Designing a nanobody against a DUF2384 domain-containing protein

The target is a DUF2384 domain-containing protein from Alphaproteobacteria: MSAAKSVAAAVSGSIDTAQTRDALEIFSEIAEHWGLSTDQQINLLGSPARSTFFKWKKEGGTLPADTQERLSHIYSIYKALEILLPDTSVADGWMKRSNRAFAGESALERALTGLSGVYEVRRYLDAQRG

Our starting binder is this nanobody, numbered sequentially rather than by an antibody scheme: EVQLVESGGGLVQAGGSLRLSCAASGSIFDIYAMGWYRQAPGKQRVVVASIAVDGTTSYSNSVKGRFTISRDNAKNTVYLQMNSLKPEDTAVYYCWLVTNELEHYWGQGTQVTVSS

Modelled complex:
């Protein structure tokens, strides 16, 4: 089962505590690859309270619709980079690189501005795959 | 706008060595990574080695320990030192470059043939 399928199952609308934990585990792996701080991880998930963030990771729970959408985009971003770049080590570094398409900001900086920023990064990568 | 020129390919006996070079020219301000791919007859083009702007290198499992990628930043040139060559290394080797904007550039390829 690919990581993409696991995240899709977790955000399908029917809540299973194990599916939520699996989705957060996948997100944590992505966060490690991108070198994200805890504050950046919390921001990308819709700025839940810190205690809520850790509770989701440890025990699972019901994810807000906004958080489910963010996870779907973040996973799609990660998978697109694996397709567009030759190996994981090269792909992992791209999120922090300055990019003219984002007015000199990195994709990570754009994603940290909010859900629309996360979606903008996803759209950018989808356009590169054509 | 970016052009890649490979050199150093050829015919070599198994166990031998070759050194490939690839020089990048043109508007090369936003290089993110450079590397080498290869394509054997009837097979897909696959990554051999890459080097990112921060110096991070990566190798396919089939060449690890035998091949070394390096770059000369002053010349915008990437090298592939290929030691302990095997017949299965026979392929066209393509230089590759990607920018921060994910624009990909390819060289024309250089043939490497390893005879037994």
């Amino acid at each position: 089962m690919s990581a993409a399928k696991s995240v899709a199952a977790a955000v399908s609308g029917s809540i299973d505590t194990a599916q939520t934990r699996d989705a957060l585990e996948i997100f944590s792996e992505i966060a490690e690859h991108w070198g994200l701080s805890t504050d950046q991880q919390i921001n990308l998930l819709g700025s839940p309270a810190r205690s809520t963030f850790f509770k989701w990771k440890k025990e699972g729970g019901t994810l807000p619709a906004d958080t489910q959408e963010r996870l779907s985009h973040i996973y799609s971003i990660y998978k697109a980079l694996e397709i567009l770049l030759p190996d994981t080590s090269v792909a992992d570094g791209w999120m922090k690189r300055s990019n003219r398409a984002f007015a000199g900001e990195s994709a990570l900086e754009r994603a940290l501005t909010g859900l629309s920023g996360v979606y903008e990064v996803r759209r950018y990568l989808d356009a590169q795959r054509g | 706008e970016v052009q890649l020129v490979e050199s150093g390919g050829g015919l070599v006996q198994a166990g031998g060595s070759l050194r490939l070079s690839c020089a990048a020219s043109g508007s090369i301000f936003d290089i993110y990574a450079m590397g080498w791919y290869r394509q054997a007859p009837g097979k897909q083009r696959v990554v051999v080695a890459s080097i990112a702007v921060d110096g991070t290198t990566s190798y396919s499992n089939s060449v690890k320990g035998r091949f070394t990628i390096s770059r000369d930043n002053a010349k915008n040139t990437v090298y592939l030192q290929m030691n302990s060559l095997k017949p299965e290394d026979t392929a066209v080797y393509y230089c590759w470059l990607v920018t921060n904007e994910l624009e990909h550039y390819w060289g024309q390829g250089t043939q490497v043939t390893v005879s037994s």

The structures, and the effect of every edit on binding, are inferred from computer predictions rather than measured.

1. We begin with tyrosine in place of the binder's Asp30, in CDR1, and leucine in place of Val98, in CDR3. Should these edits be adopted, the target is predicted to be held far more weakly. Tyr30 lies against the target's Arg100 but gives up the salt bridge to it. Leu98 still meets the target's Leu85, while the binder's His104 loses its hydrogen bond to the backbone of target Leu84. Lost charge pairing or added bulk could be responsible. The starting design remains our reference, the best design so far.

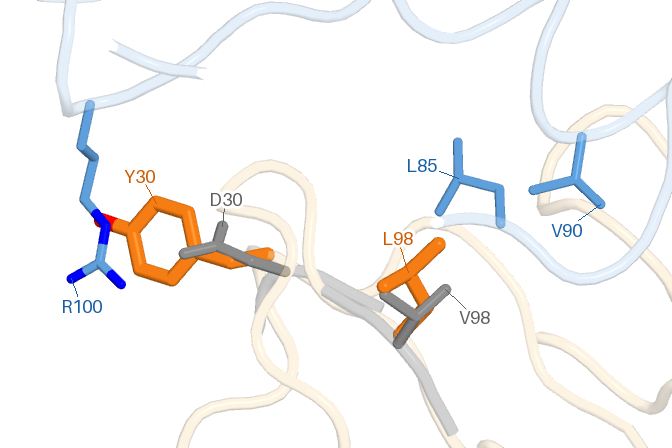
Tyrosine in place of Asp30 and leucine in place of Val98, with old side chains gray, new ones orange, and target Leu85, Val90 and Arg100 blue. Only one of the repeated predictions is pictured each time, with dashes for its possible hydrogen bonds; some don't hold up in repeat predictions, and the text doesn't count them.

2. We examine binding for a variant with glutamate in place of Phe29, in CDR1, and asparagine in place of Ser58, in CDR2, and the computed result is a gain over the reference. Position 29 has no lasting contact either way. Ser58 hydrogen-bonds to the target's Asp87, whereas the longer asparagine rests against it and bonds to the target's Ser89. The binder's Ala33 also comes to touch target Val90. The extra reach may help, though we cannot separate the edits. Both enter the reference.

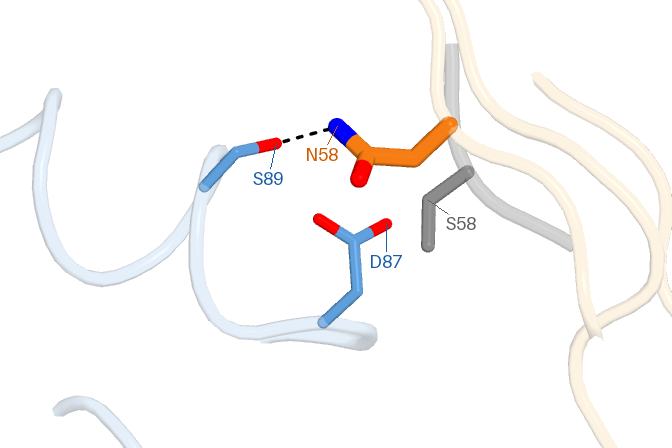
Asparagine in place of Ser58, with target Asp87 and Ser89.

3. Relative to the reference, valine in place of Asn100 and glutamine in place of His104, both in CDR3, make the nanobody a much poorer predicted binder. Glutamine preserves the bond to the target's Leu84 backbone. Valine keeps a backbone bond to target Trp94, but the hydrogen bonds to target Arg97 and Asn99 go, and the binder's Tyr32, Ala33 and Glu101 also shed contacts. I suspect the missing amide at position 100. We keep neither edit.

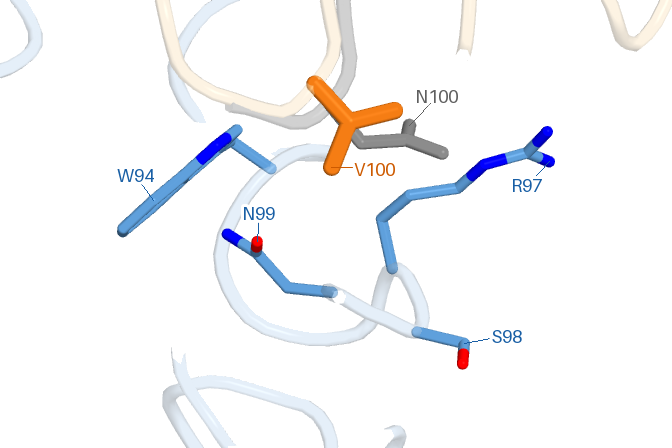
Valine in place of Asn100, with target Trp94, Arg97, Ser98 and Asn99.

4. Think of valine in place of Tyr32, in CDR1, with arginine in place of His104, as a large downgrade to modelled binding. Tyr32 nestles among the target's Val90, Gly93, Trp94 and Arg97, hydrogen-bonding to the backbone of Val90 and Trp94. Valine, short and without a hydroxyl, only touches Val90 and Arg97. Position 104 meanwhile switches from the target's backbone at Leu84 to that at Gln128. Uncovering the target's helix is a likely cost, and the reference stands.

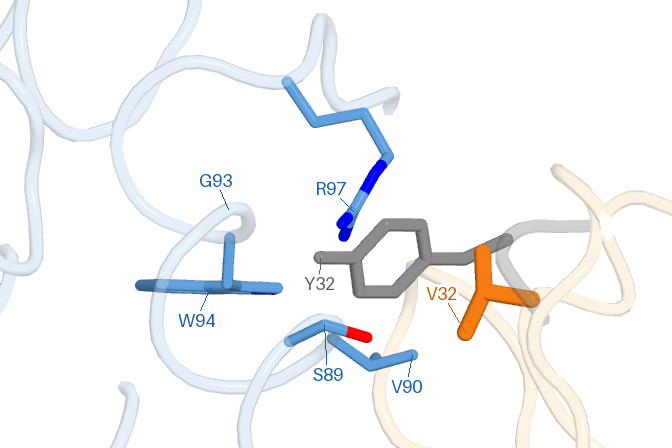
Valine in place of Tyr32, with target Val90, Gly93, Trp94 and Arg97.

5. I'd call leucine in place of Ala52, in CDR2, with glutamine in place of Glu101, in CDR3, a predicted winner for binding the target. Leucine reaches the target's hydrophobic Val90, where alanine has no stable partner. Glutamine gives up the salt bridge to target Arg100, but lies against and hydrogen-bonds to both that residue and its neighbour Asn99, keeping the backbone bond to target Tyr124. Either broadened contact could explain the gain, and we carry both edits forward.

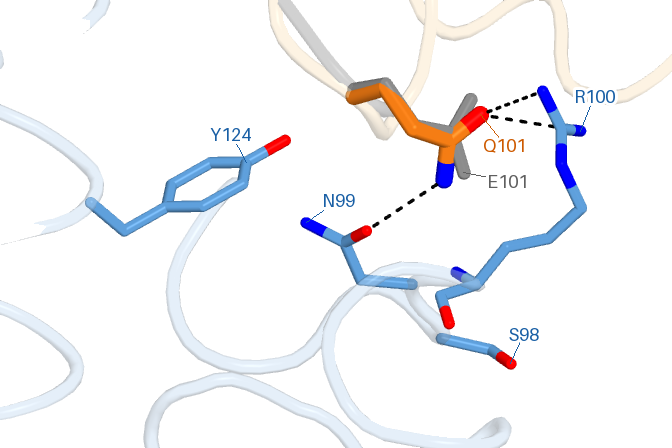
Glutamine in place of Glu101, with target Asn99, Arg100 and Tyr124.

6. Putting glutamine in place of Leu52 and asparagine in place of His104 yields a binder that is expected to grip the target more firmly than the reference. Gln52 trades contact with target Val90 for hydrogen bonds to the side chain and backbone of target Ser89. Asn104 loses the histidine's hydrogen bond and only grazes the target's Leu84 and Leu85. The binder's Val47 and Trp96 shift from target Pro86 to Asp87 and Val90 respectively, and its Asn58 now touches Ser89 without bonding. An amide plausibly suits that serine, though the rearrangement may matter too. Both edits join the reference.

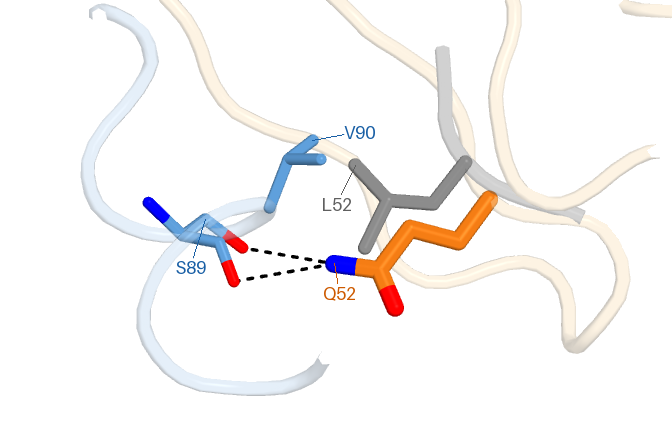
Glutamine in place of Leu52, with target Ser89 and Val90.

7. Should we adopt aspartate in place of Asn100 and glycine in place of Gln101, the target is predicted to be held more weakly. Aspartate keeps its backbone bonds and forms a salt bridge with target Arg97, but loses the bond to the target's Ser98 backbone, perhaps because a carboxylate cannot donate one. Glycine retains only the backbone bond to target Tyr124, abandoning the target's Asn99 and Arg100. We set both edits aside.

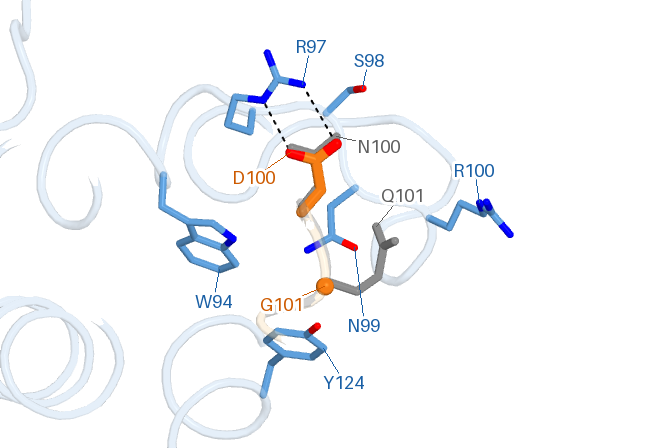
Aspartate in place of Asn100 and glycine in place of Gln101, with target Arg97, Ser98, Asn99, Arg100 and Tyr124.

8. For the variant with aspartate in place of Tyr32 and valine in place of Asn100, computed binding shows a loss relative to the reference. Asp32 pairs with the target's Arg97 but leaves the helix that tyrosine covers. Val100 drops the hydrogen bonds to target Arg97, Ser98 and Asn99. The binder's Gln52 and Val53 pick up contacts with Arg97, apparently too little to compensate, so the reference is unchanged.

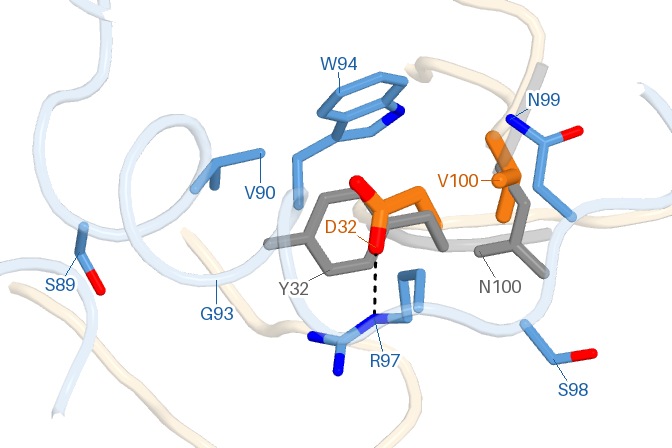
Aspartate in place of Tyr32 and valine in place of Asn100, with target Val90, Trp94, Arg97 and Asn99.

9. Relative to the reference, aspartate in place of Tyr32 and alanine in place of Gln52 make the nanobody a far poorer binder in the prediction. Asp32 again exchanges the helix contacts for a salt bridge to target Arg97. Alanine touches that arginine too, but cannot replace glutamine's bonds to target Ser89. The binder's Asn58 and Asn100 also lose hydrogen bonds, to target Asp87 and Arg97 respectively. Removing both anchors seems to loosen the surrounding interface, and neither edit is kept.

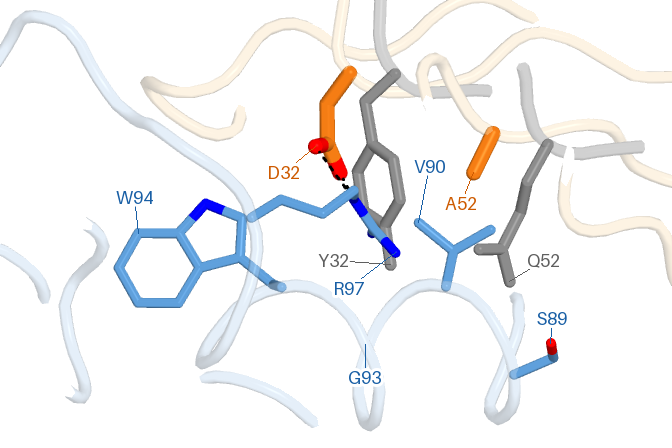
Aspartate in place of Tyr32 and alanine in place of Gln52, with target Ser89, Val90, Trp94 and Arg97.

10. Think of asparagine in place of Tyr32, with valine in place of Asn100, as a downgrade to predicted binding. Asn32 offers just a hydrogen bond to the target's Arg97, and Val100 again lacks the bonds to target Arg97, Ser98 and Asn99. Alongside this same valine, then, neither an acid nor a neutral amide at position 32 matches the reference, which suggests that charge alone is not the problem. The reference stays.

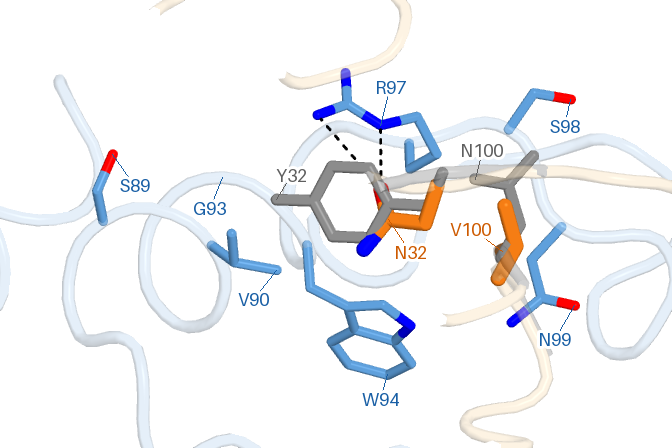
Asparagine in place of Tyr32 and valine in place of Asn100, with target Val90, Trp94, Arg97 and Asn99.

11. I'd call leucine in place of Gln52, with valine in place of Asn100, a loser for modelled binding. Leucine returns to target Val90 and forfeits glutamine's bonds to target Ser89, although the binder's Asn58 bonds to that serine again. Valine keeps the backbone bonds to target Trp94 and Asn99 but loses the target's Arg97 and Ser98. Tyr32 is intact here, so the missing amides probably matter in their own right. We take neither edit.

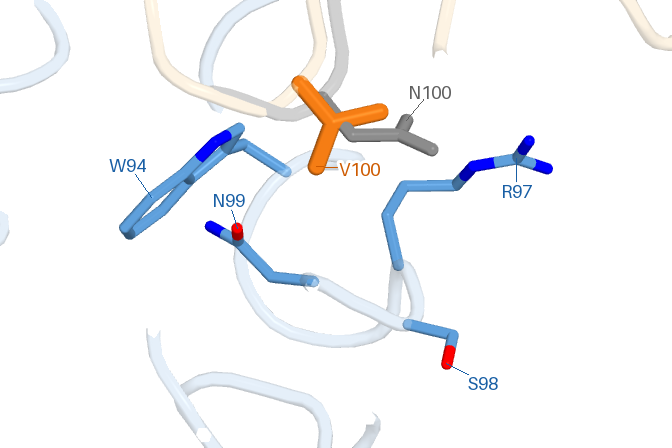
Valine in place of Asn100, with target Trp94, Arg97, Ser98 and Asn99.

12. Putting leucine in place of Ile31, in CDR1, and glutamate in place of Val53, in CDR2, yields a binder predicted to grip the target about as firmly as the reference. Position 31 only brushes the target's Arg97 with either side chain. Glu53 turns a similarly faint contact into a salt bridge, and the binder's Val47 regains target Pro86. The contacts don't explain why nothing improves, though the cost of stripping water from charges may offset their attraction. We retain the reference.

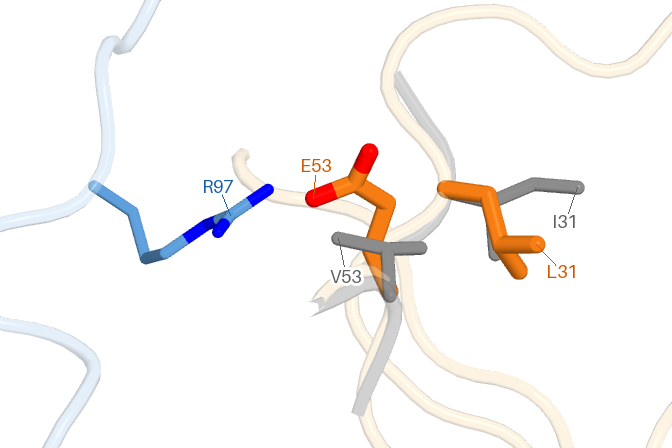
Leucine in place of Ile31 and glutamate in place of Val53, with target Arg97.

13. Should we adopt phenylalanine in place of Tyr32 and aspartate in place of Ser50, in CDR2, the target is expected to be held more weakly. Phenylalanine preserves the ring's contacts but, lacking the hydroxyl, loses the bonds to the target's backbone at Val90 and Trp94. Asp50 touches Val90, yet replaces a hydrogen bond to target Asp87 with a negative charge close to that acid. Both are plausible penalties that we cannot separate, and both edits are dropped.

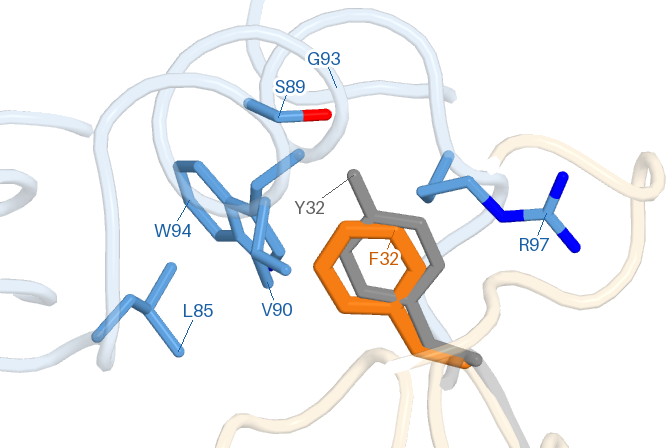
Phenylalanine in place of Tyr32, with target Val90, Gly93, Trp94 and Arg97.

14. We examine the variant with serine in place of Thr56, in CDR2, and leucine in place of Asn100, and the result is a loss in predicted binding. Position 56 gives up only a glancing contact with target Ser89. Leucine keeps the backbone bonds and leans on target Arg97, but its side chain cannot hydrogen-bond to that residue or to target Ser98. Since leucine is close to asparagine in shape, polarity looks important. The binder's Asp54 gains a salt bridge to Arg97, but the reference holds.

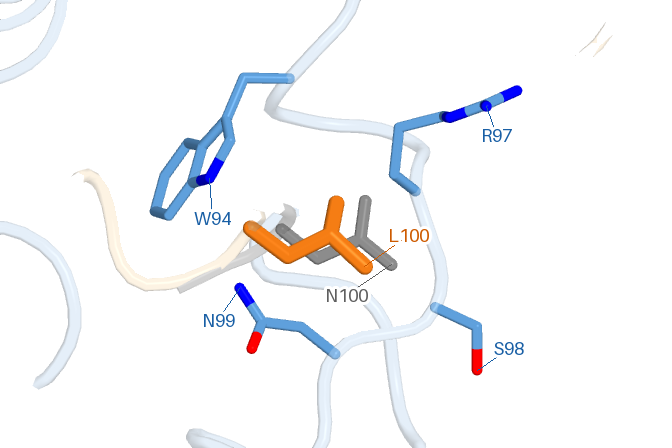
Leucine in place of Asn100, with target Trp94, Arg97, Ser98 and Asn99.

15. Relative to the reference, aspartate in place of Val98 and glycine in place of Asn100 make the nanobody a much poorer predicted binder. The complex cannot be modelled reliably, so we can reason only from the old contacts. Aspartate would put a charge against the target's hydrophobic Leu85, while glycine would remove the amide that engages target Arg97 and Ser98, and might slacken CDR3. Neither edit goes forward.

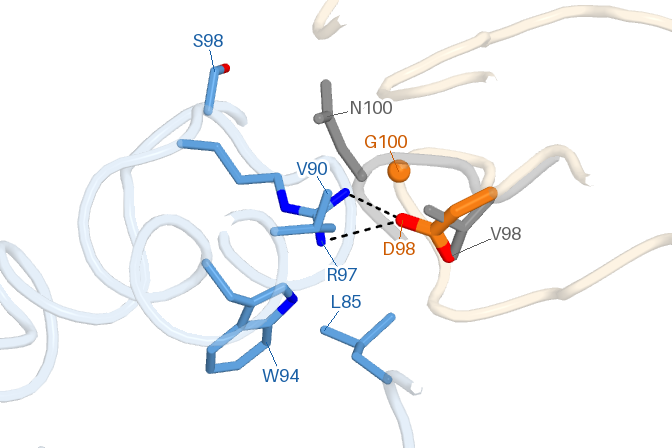
Aspartate in place of Val98 and glycine in place of Asn100, with target Leu85, Trp94, Arg97 and Ser98.

16. Think of isoleucine in place of Ala33, in CDR1, with tyrosine in place of Asn100, as a severe downgrade to computed binding. In the reference, Ala33 sits against the target's Val90, and Asn100 fits beside the target's Trp94 and the loop that follows. Both replacements are much bulkier, so crowding is a reasonable guess, but the variant's placement is too uncertain to show it. We stay with the reference.

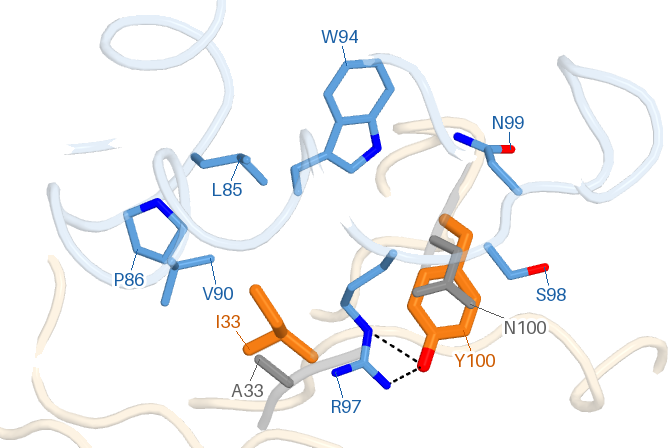
Isoleucine in place of Ala33 and tyrosine in place of Asn100, with target Val90, Trp94, Arg97 and Asn99.

17. I'd call aspartate in place of Tyr32, with serine in place of Asn58, a predicted loser for binding the target. Asp32 touches target Trp94 and pairs with target Arg97, but lacks tyrosine's bonds to the helix backbone. Whereas Asn58 bonds to target Asp87 and rests on target Ser89, the shorter serine scarcely reaches either. The binder's Asn100 and Gln101 lose hydrogen bonds as well, suggesting that the disturbance spreads into CDR3. We keep neither edit.

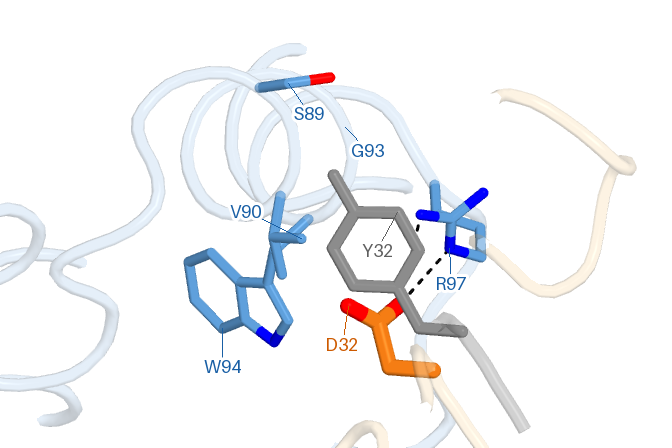
Aspartate in place of Tyr32, with target Val90, Gly93, Trp94 and Arg97.

18. Putting arginine in place of Ser50 and aspartate in place of Asn104 yields a binder expected to grip the target far less firmly than the reference. No dependable bound arrangement emerges. Arginine might seem a natural partner for the target's Asp87, but it may not fit where the small serine makes its hydrogen bond. Aspartate would also bring a charge near the target's Leu84 and Leu85, which Asn104 only skims. Both edits are left behind.

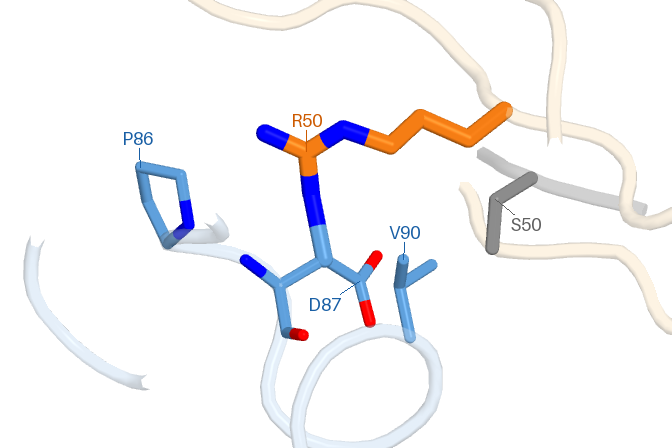
Arginine in place of Ser50, with target Pro86, Asp87 and Val90.

The best design overall is variant 6, which carries Glu29, Gln52, Asn58, Gln101 and Asn104. It is predicted to bind far better than the starting nanobody, and its interface is modelled with confidence.

Here is its sequence: EVQLVESGGGLVQAGGSLRLSCAASGSIEDIYAMGWYRQAPGKQRVVVASIQVDGTTNYSNSVKGRFTISRDNAKNTVYLQMNSLKPEDTAVYYCWLVTNQLENYWGQGTQVTVSS

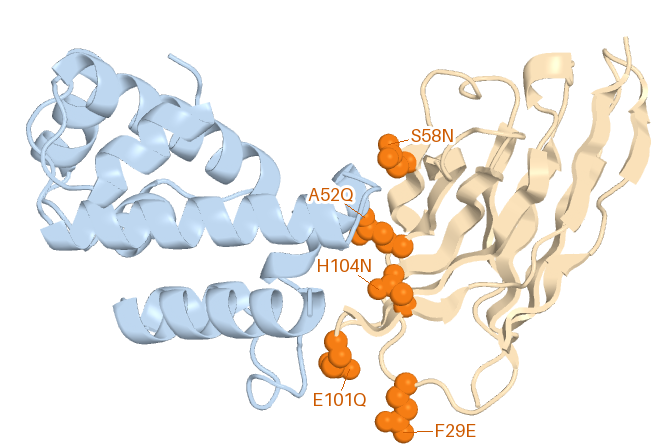
The whole final complex, with the target pale blue, the binder pale orange, and side chains that differ from the start as orange spheres.

So what does this target want? The predictions favor tyrosine at binder position 32, with a ring to cover the target's helix from Val90 to Trp94 and a hydroxyl to bond to its backbone. They also favor asparagine at binder position 100, engaging the target's loop from Arg97 to Asn99. Every variant replacing either residue fares worse, although each also carries a second edit.

Around these, the predictions favor neutral hydrogen-bonding side chains: Ser50 and Asn58 for the target's Asp87, Gln52 for its Ser89, and Gln101 for its Asn99 and Arg100. The binder's Asp30 supplies a salt bridge to that arginine. Hydrophobic contact comes from the binder's Ala33 and Trp96 at target Val90, its Tyr37 at target Pro86, and its Val98 and Leu102 at target Leu85.

With the same caution about paired edits, the predictions argue against bulk at binder position 33, either charge at 50, and a larger or charged residue at 98. They also give no reason to chase a salt bridge to the target's Arg97, since no variant that adds one improves on its reference.